A nanobody against a phage protein

A lone tyrosine stands among the isoleucines and charged side chains of a mostly helical site on the target, a phage protein. The binder is a nanobody, whose variable loops are called CDR1, CDR2 and CDR3.

Target: METVQIVRIKDVIIEKISANDEELKRIFGCSKRQAGERRREMKKLPSQQKHLLDSGQLVTIKGFYEYLQYRGSQPWKKEMAKTVKMTR

Starting nanobody: QVQLVESGGGLVQPGGSLRLSCVASGFISSNDVMNWFRQAPGKEREFVAGVIERLGLRYYADSVKGRFTVSRDDAKNTVYLQMNSLKPEDTGVYYCKRIDLVRDRDLWGQGTQVTVSS

Here is the predicted structure of the unmutated complex.
Amino acid sequence: METVQIVRIKDVIIEKISANDEELKRIFGCSKRQAGERRREMKKLPSQQKHLLDSGQLVTIKGFYEYLQYRGSQPWKKEMAKTVKMTR
Amino acid sequence: QVQLVESGGGLVQPGGSLRLSCVASGFISSNDVMNWFRQAPGKEREFVAGVIERLGLRYYADSVKGRFTVSRDDAKNTVYLQMNSLKPEDTGVYYCKRIDLVRDRDLWGQGTQVTVSS
Repeated sequence: METVQIVRIKDVIIEKISANDEELKRIFGCSKRQAGERRREMKKLPSQQKHLLDSGQLVTIKGFYEYLQYRGSQPWKKEMAKTVKMTR
Repeated sequence: QVQLVESGGGLVQPGGSLRLSCVASGFISSNDVMNWFRQAPGKEREFVAGVIERLGLRYYADSVKGRFTVSRDDAKNTVYLQMNSLKPEDTGVYYCKRIDLVRDRDLWGQGTQVTVSS
């Protein structure tokens, strides 16, 4: 599709509200590997599933940003710990 | 072709403020990612702040959160970086970058020097 087909006139650039790892690298100034690691973390966390598309290969740009703020918090540490125990 | 020109840099004392401008010679879509980067001598260029107008998204490196604000004036094809509470470690050349994810094109400006020194 050339120029976005802006055929999605209403809300518009739906495929541009989500991103793959290379696009996350370009947007957020991280490495592609770092973007992938964060996205795969999100795949493991129930609270983050709403931000994932295409079986976890894409993530919403805003959801990824919000995850970066969530990561490292006490709620995040508790959720991660529960998730690891359940996947054992 | 579209060009990006940064301005507003200069010499300022610690604790001071500066406002950088990035003026585009052509149209900047609300879907474009508009970022600020900086490079200190001998270091790699690092991300500072960005804006995606369509998404209402403004985002910042941890080192500048609460001190810097990015904004955009579509009527003037200009992106701003308001820098407050400046520190010596903020010294460097500041670059504006446009990312067009649809056409997979990136464009850099030439940079503006910011020096924070007593």

All structures and effects on binding here are computed, not measured: each verdict reflects how a model rates the predicted interface. Residues are numbered sequentially along each chain, without an antibody numbering scheme. Every mutant is made from, and compared with, the baseline, meaning the best design so far.

1. How does the nanobody fare with L57I+R58T in CDR2? Prediction: It ranks worse. In the baseline, L57 rests against target Y65, and R58 only grazes that ring. Both replacements branch close to the backbone, which may suit this stretch poorly, but the mutant cannot be placed reliably and neither edit can be blamed alone.

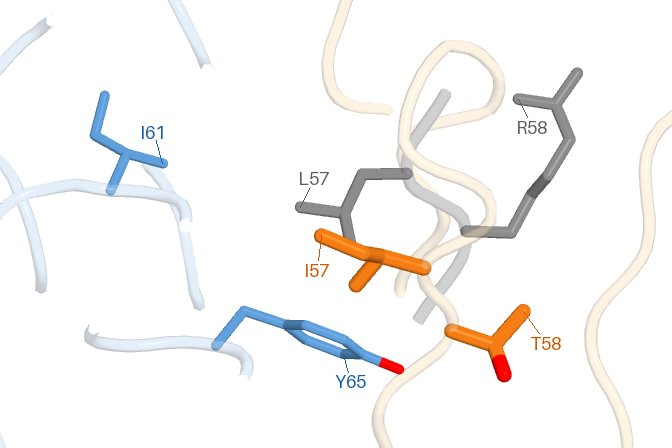
L57I+R58T near target I61 and Y65, with old side chains in gray, new ones in orange and target residues in blue. Only one of the repeated predictions is pictured each time, with dashes for its possible hydrogen bonds; the discussion ignores those that don't recur across predictions.

2. What follows from R54V+Y59S, also in CDR2? Prediction: The pair is deleterious. Binder R54 has no consistent partner, whereas Y59 lies against target I27, F28 and Y65 and hydrogen-bonds to the I27 backbone. Serine is too short to cover that hydrophobic patch, a plausible reason why no dependable binding mode emerges, although R54V may contribute.

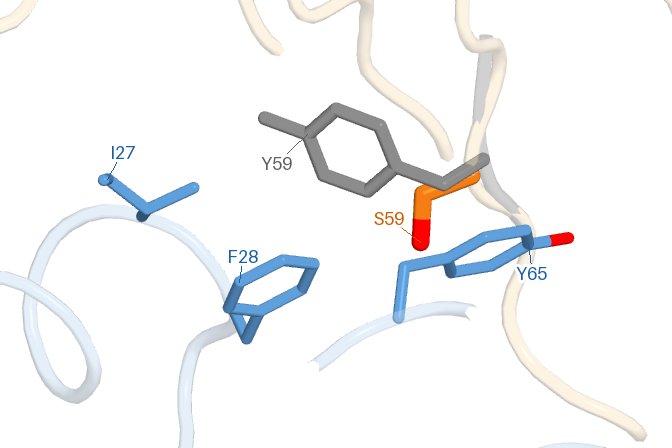
Y59S overlaid on the baseline pose, beside target I27, F28 and Y65.

3. What does R58F do by itself in CDR2? Prediction: The mutant is inferior by the score. Its position on the target becomes uncertain, even though the original arginine merely brushes target Y65. So faint a contact does not explain the result.

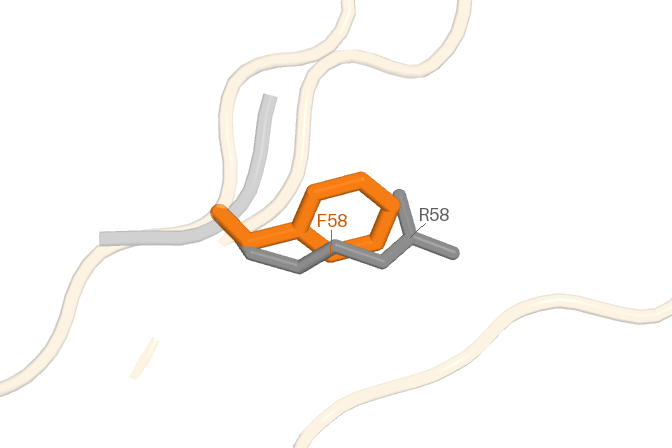
R58F, with no target residue close enough to be drawn.

4. How does N31I+L101Y, spanning CDR1 and CDR3, compare? Prediction: It ranks below the baseline. Binder N31 skims target I13, while L101 nestles against target E23 and I27. A bulkier ring with a polar tip may fit the leucine's space badly, but the modelled complex is unreliable and the edits cannot be separated.

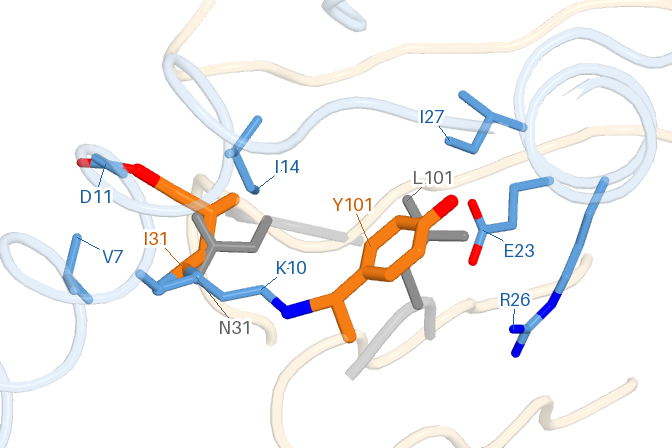
N31I+L101Y with target V7, K10, D11, I14, E23, R26 and I27.

5. What is the effect of Y59F in CDR2? Prediction: It is neutral, and the baseline stays. Removing the hydroxyl costs the hydrogen bond to the target I27 backbone, but the ring still meets I27, F28 and Y65. Elsewhere, binder K97 gains a hydrogen bond to the target R26 backbone, I99 reaches target I27, and L55 leaves target I61. Binder D104 also comes near the like-charged target E23. The ring appears to matter more than its hydroxyl.

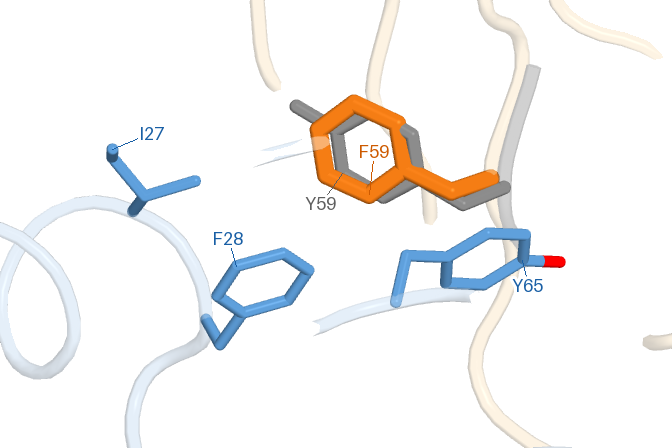
Y59F beside target I27, F28 and Y65.

6. Where does Y59F+L101N, in CDR2 and CDR3, stand? Prediction: This mutant ranks worse. The model finds no convincing arrangement for it. Since Y59F alone is neutral, L101N is the likely cause: a polar amide is a poor substitute for leucine against target I27 and the carbon stem of E23.

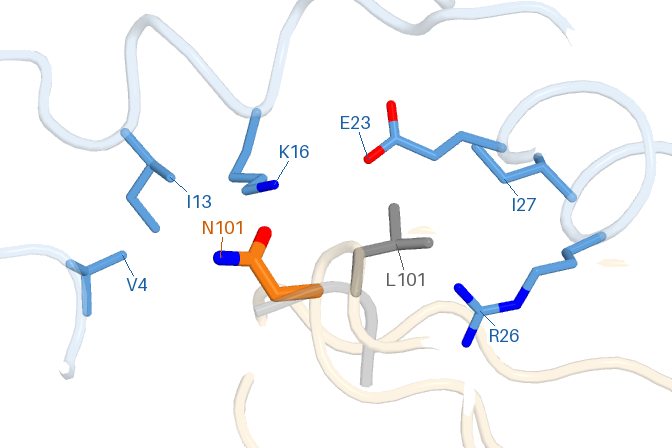
L101N overlaid on the baseline pose, near target I13, K16, E23, R26 and I27.

7. What about D100F+L101F in CDR3? Prediction: The combination is deleterious. It removes an aspartate in marginal contact with target R26, along with the leucine beside target E23 and I27, and leaves the binding mode unresolved. Phenylalanine keeps position 101 hydrophobic, so shape may matter as well as polarity, though D100F could be responsible.

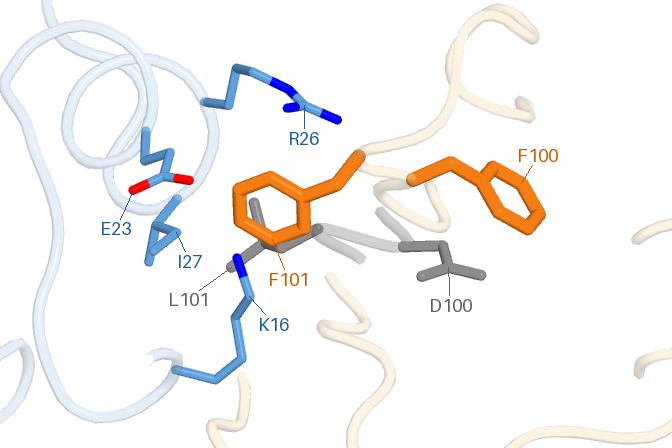
D100F+L101F overlaid on the baseline pose, near target K16, E23, R26 and I27.

8. How is R58N+I99P, in CDR2 and CDR3, judged? Prediction: By the score, it is inferior. Baseline I99 leans on target R26, and R58 lies at the edge of target Y65. Proline restricts the backbone and could distort CDR3, but without a trustworthy pose that is conjecture, and other mutants lacking R58 also rank worse.

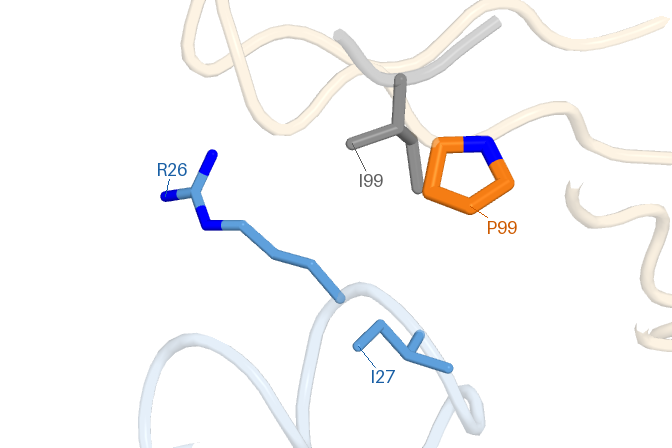
I99P beside target R26 and I27.

9. What happens with D104Q in CDR3? Prediction: The edit is beneficial, and this mutant becomes the baseline. A salt bridge to target R26 turns into a hydrogen bond with the same arginine. The nanobody shifts, bringing its N31 and R54 against target I14 and breaking a hydrogen bond from framework K65 to target Q69. Because target E23 is nearby, a neutral amide may engage R26 while escaping the repulsion an acid would feel. The new packing may also help.

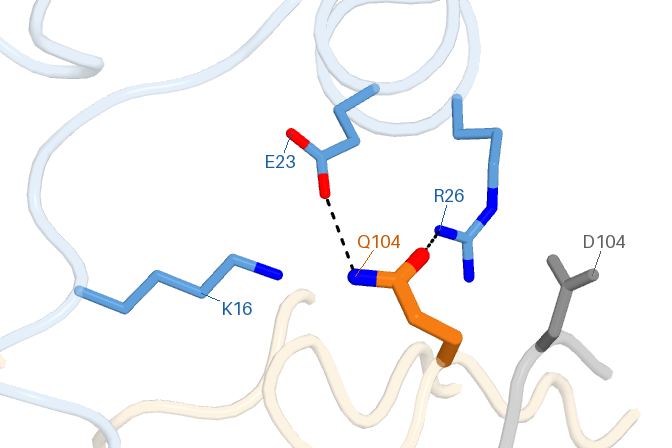
D104Q with target K16, E23 and R26.

10. How does V33L+L57S, in CDR1 and CDR2, perform? Prediction: It ranks far worse. In the current baseline, V33 touches target I27, and L57 spans target K62 and Y65. Leucine might crowd the first spot and serine leave the second uncovered, but the mutant's placement is too uncertain to tell.

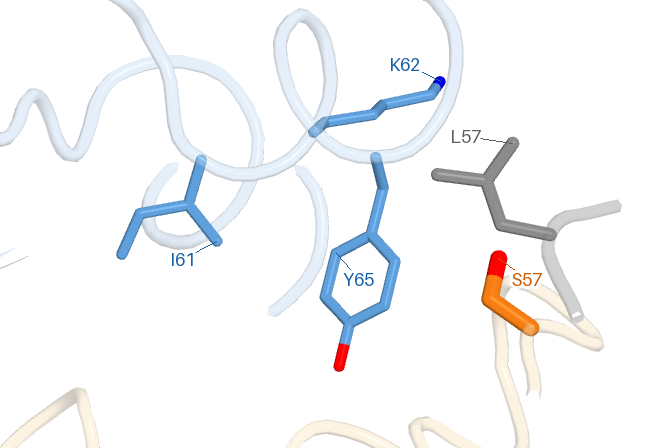
L57S near target I61, K62 and Y65.

11. What comes of N31S+Y59W, in CDR1 and CDR2? Prediction: The pair is superior by the score and is carried forward. Binder S31 retains the asparagine's contact with target I14, adds one with K10 and hydrogen-bonds to D11. W59 still covers target I27, F28 and Y65, while its hydrogen bond goes to the backbone of F28 instead of I27. Binder F27 also reaches target V7, D32 forms a salt bridge with target K10, and R54 settles against target D11. A small hydroxyl may let CDR1 approach more closely, and tryptophan offers a broad ring with a hydrogen-bond donor, but the credit cannot be divided.

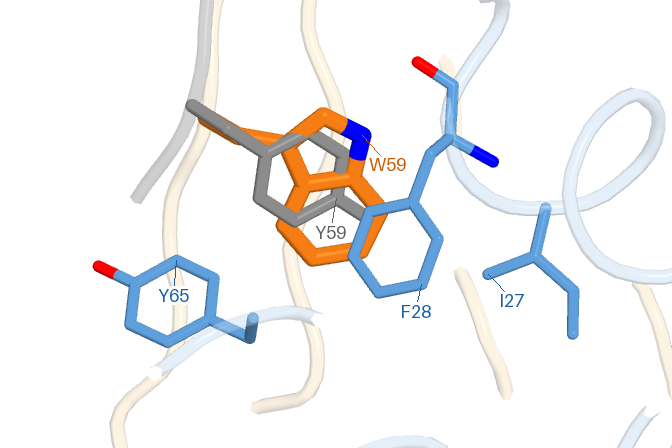
Y59W beside target I27, F28 and Y65.

12. How does N35L in CDR1 compare? Prediction: It ranks about the same and is not kept. The asparagine's hydrogen bond to the target I27 backbone disappears, and leucine makes only glancing contact with R26 and I27. Binder I99 gains contact with target I27, perhaps compensating, so that hydrogen bond seems dispensable here.

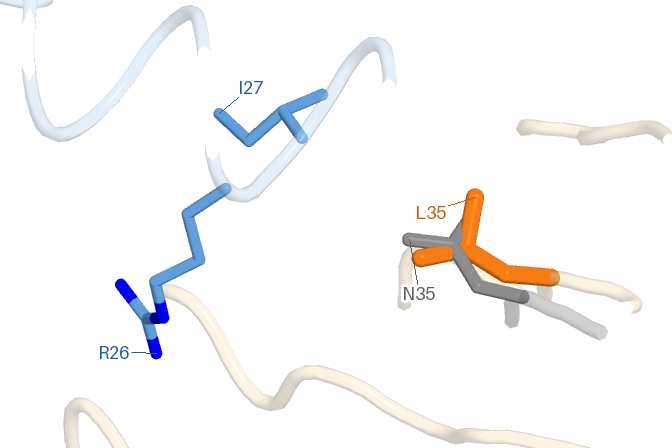
N35L near target R26 and I27.

13. What is the result of W59V+R105D, in CDR2 and CDR3? Prediction: It is strongly deleterious. No credible complex is modelled. Valine can replace neither the tryptophan's coverage of target I27, F28 and Y65 nor its hydrogen bond, which fits a need for a ring at position 59. Binder R105 hardly reaches target R26, but reversing its charge may also matter.

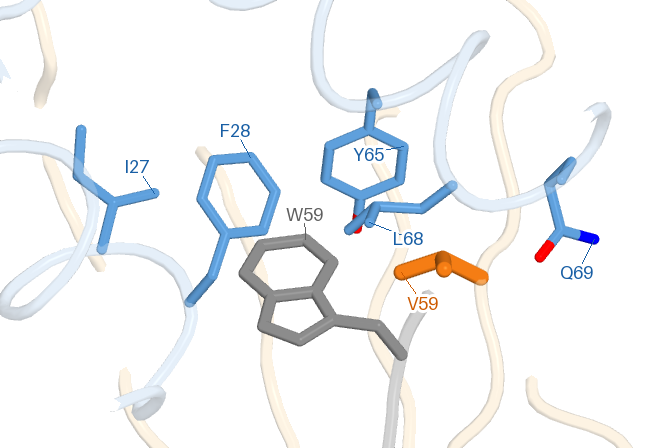
W59V with target I27, F28, Y65, L68 and Q69.

14. Where does N35Q+D106G, in CDR1 and CDR3, land? Prediction: The mutant is far inferior by the score. The edits lengthen the side chain bonded to the target I27 backbone and remove a salt bridge to target R26, and the model cannot settle on a pose. The tolerance of N35L casts suspicion on D106G, which could also loosen the loop, but glutamine need not behave like leucine.

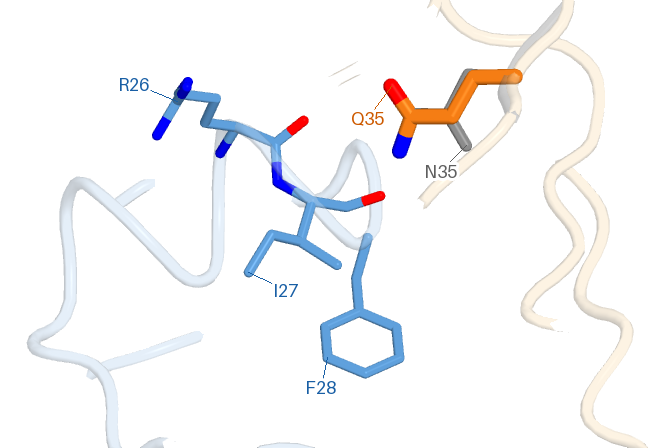
N35Q overlaid on the baseline pose, beside target R26, I27 and F28.

15. How does L57Y+R105Q, in CDR2 and CDR3, fare? Prediction: It ranks better and becomes the baseline. Where leucine meets only target Y65, tyrosine lies along both K62 and Y65 and hydrogen-bonds to E66. Binder Q105 has no lasting contact in place of the arginine's faint one with target R26, and L55 loses touch with target E15. The tyrosine's reach and hydroxyl offer the clearer explanation, although neither edit is tested alone.

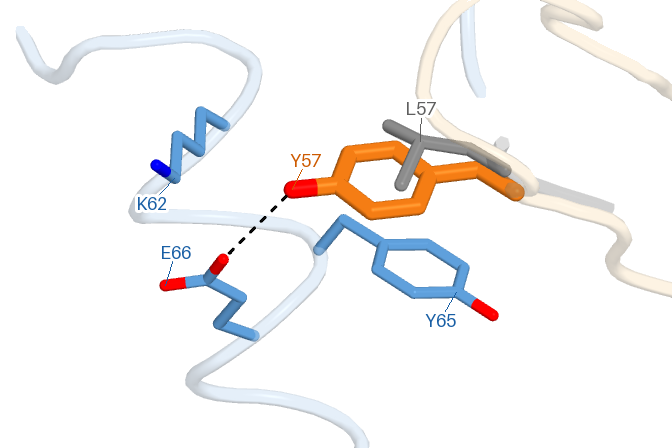
L57Y beside target K62, Y65 and E66.

16. What does Y57V+D106Y, in CDR2 and CDR3, bring? Prediction: The pair ranks far worse. V57 keeps target Y65 but gives up K62 and the hydrogen bond to E66. Binder Y106 lies against target R26 and hydrogen-bonds to it, whereas D106 has only a marginal contact in this baseline. Binder R54 gains a salt bridge to target E15, and L55 meets target E15 and K62. However, CDR1 loses the contacts of F27 with target V7 and of S31 and D32 with target K10. The losses in both loops apparently outweigh the gains.

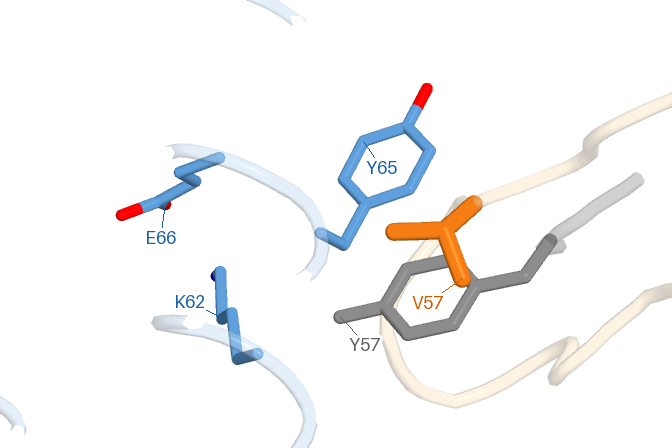
Y57V beside target K62, Y65 and E66.

The best design overall is mutant 15, carrying N31S+L57Y+Y59W+D104Q+R105Q. It ranks far better than the start, and its predicted interface is moderately confident.

Final nanobody: QVQLVESGGGLVQPGGSLRLSCVASGFISSSDVMNWFRQAPGKEREFVAGVIERLGYRWYADSVKGRFTVSRDDAKNTVYLQMNSLKPEDTGVYYCKRIDLVRQQDLWGQGTQVTVSS

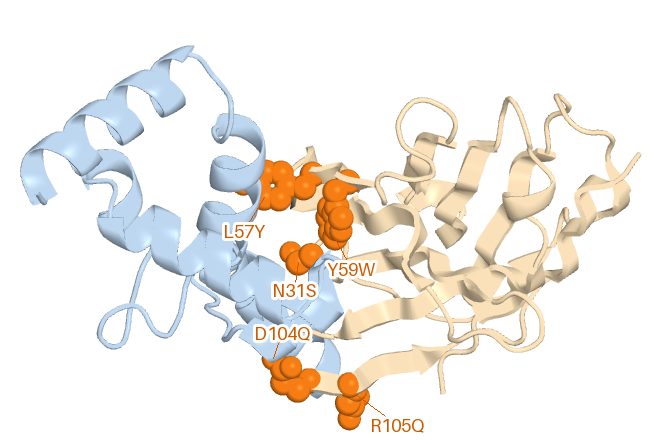
The whole final complex, with the target in pale blue, the binder in pale orange and side chains that differ from the start as orange spheres.

For this target, the predictions favor an aromatic ring at binder position 59 over target I27, F28 and Y65, with tryptophan in the best design. At 57 they favor tyrosine, long enough to lie along target K62 and Y65 and bond to E66. Binder V33, I99 and L101 supply aliphatic cover for target I27. The charged face around target K10 and D11 takes polar partners: a small serine at binder 31, the acids D32 and D100 for K10, and R54 for D11. At binder 104, glutamine is preferred to aspartate, the clearest gain from a single edit.

The predictions argue against small side chains at 57 or 59, against asparagine or rings at 101, and against replacing R58 or D106. Apart from R58F, those warnings come from paired edits, so they are guides rather than firm rules.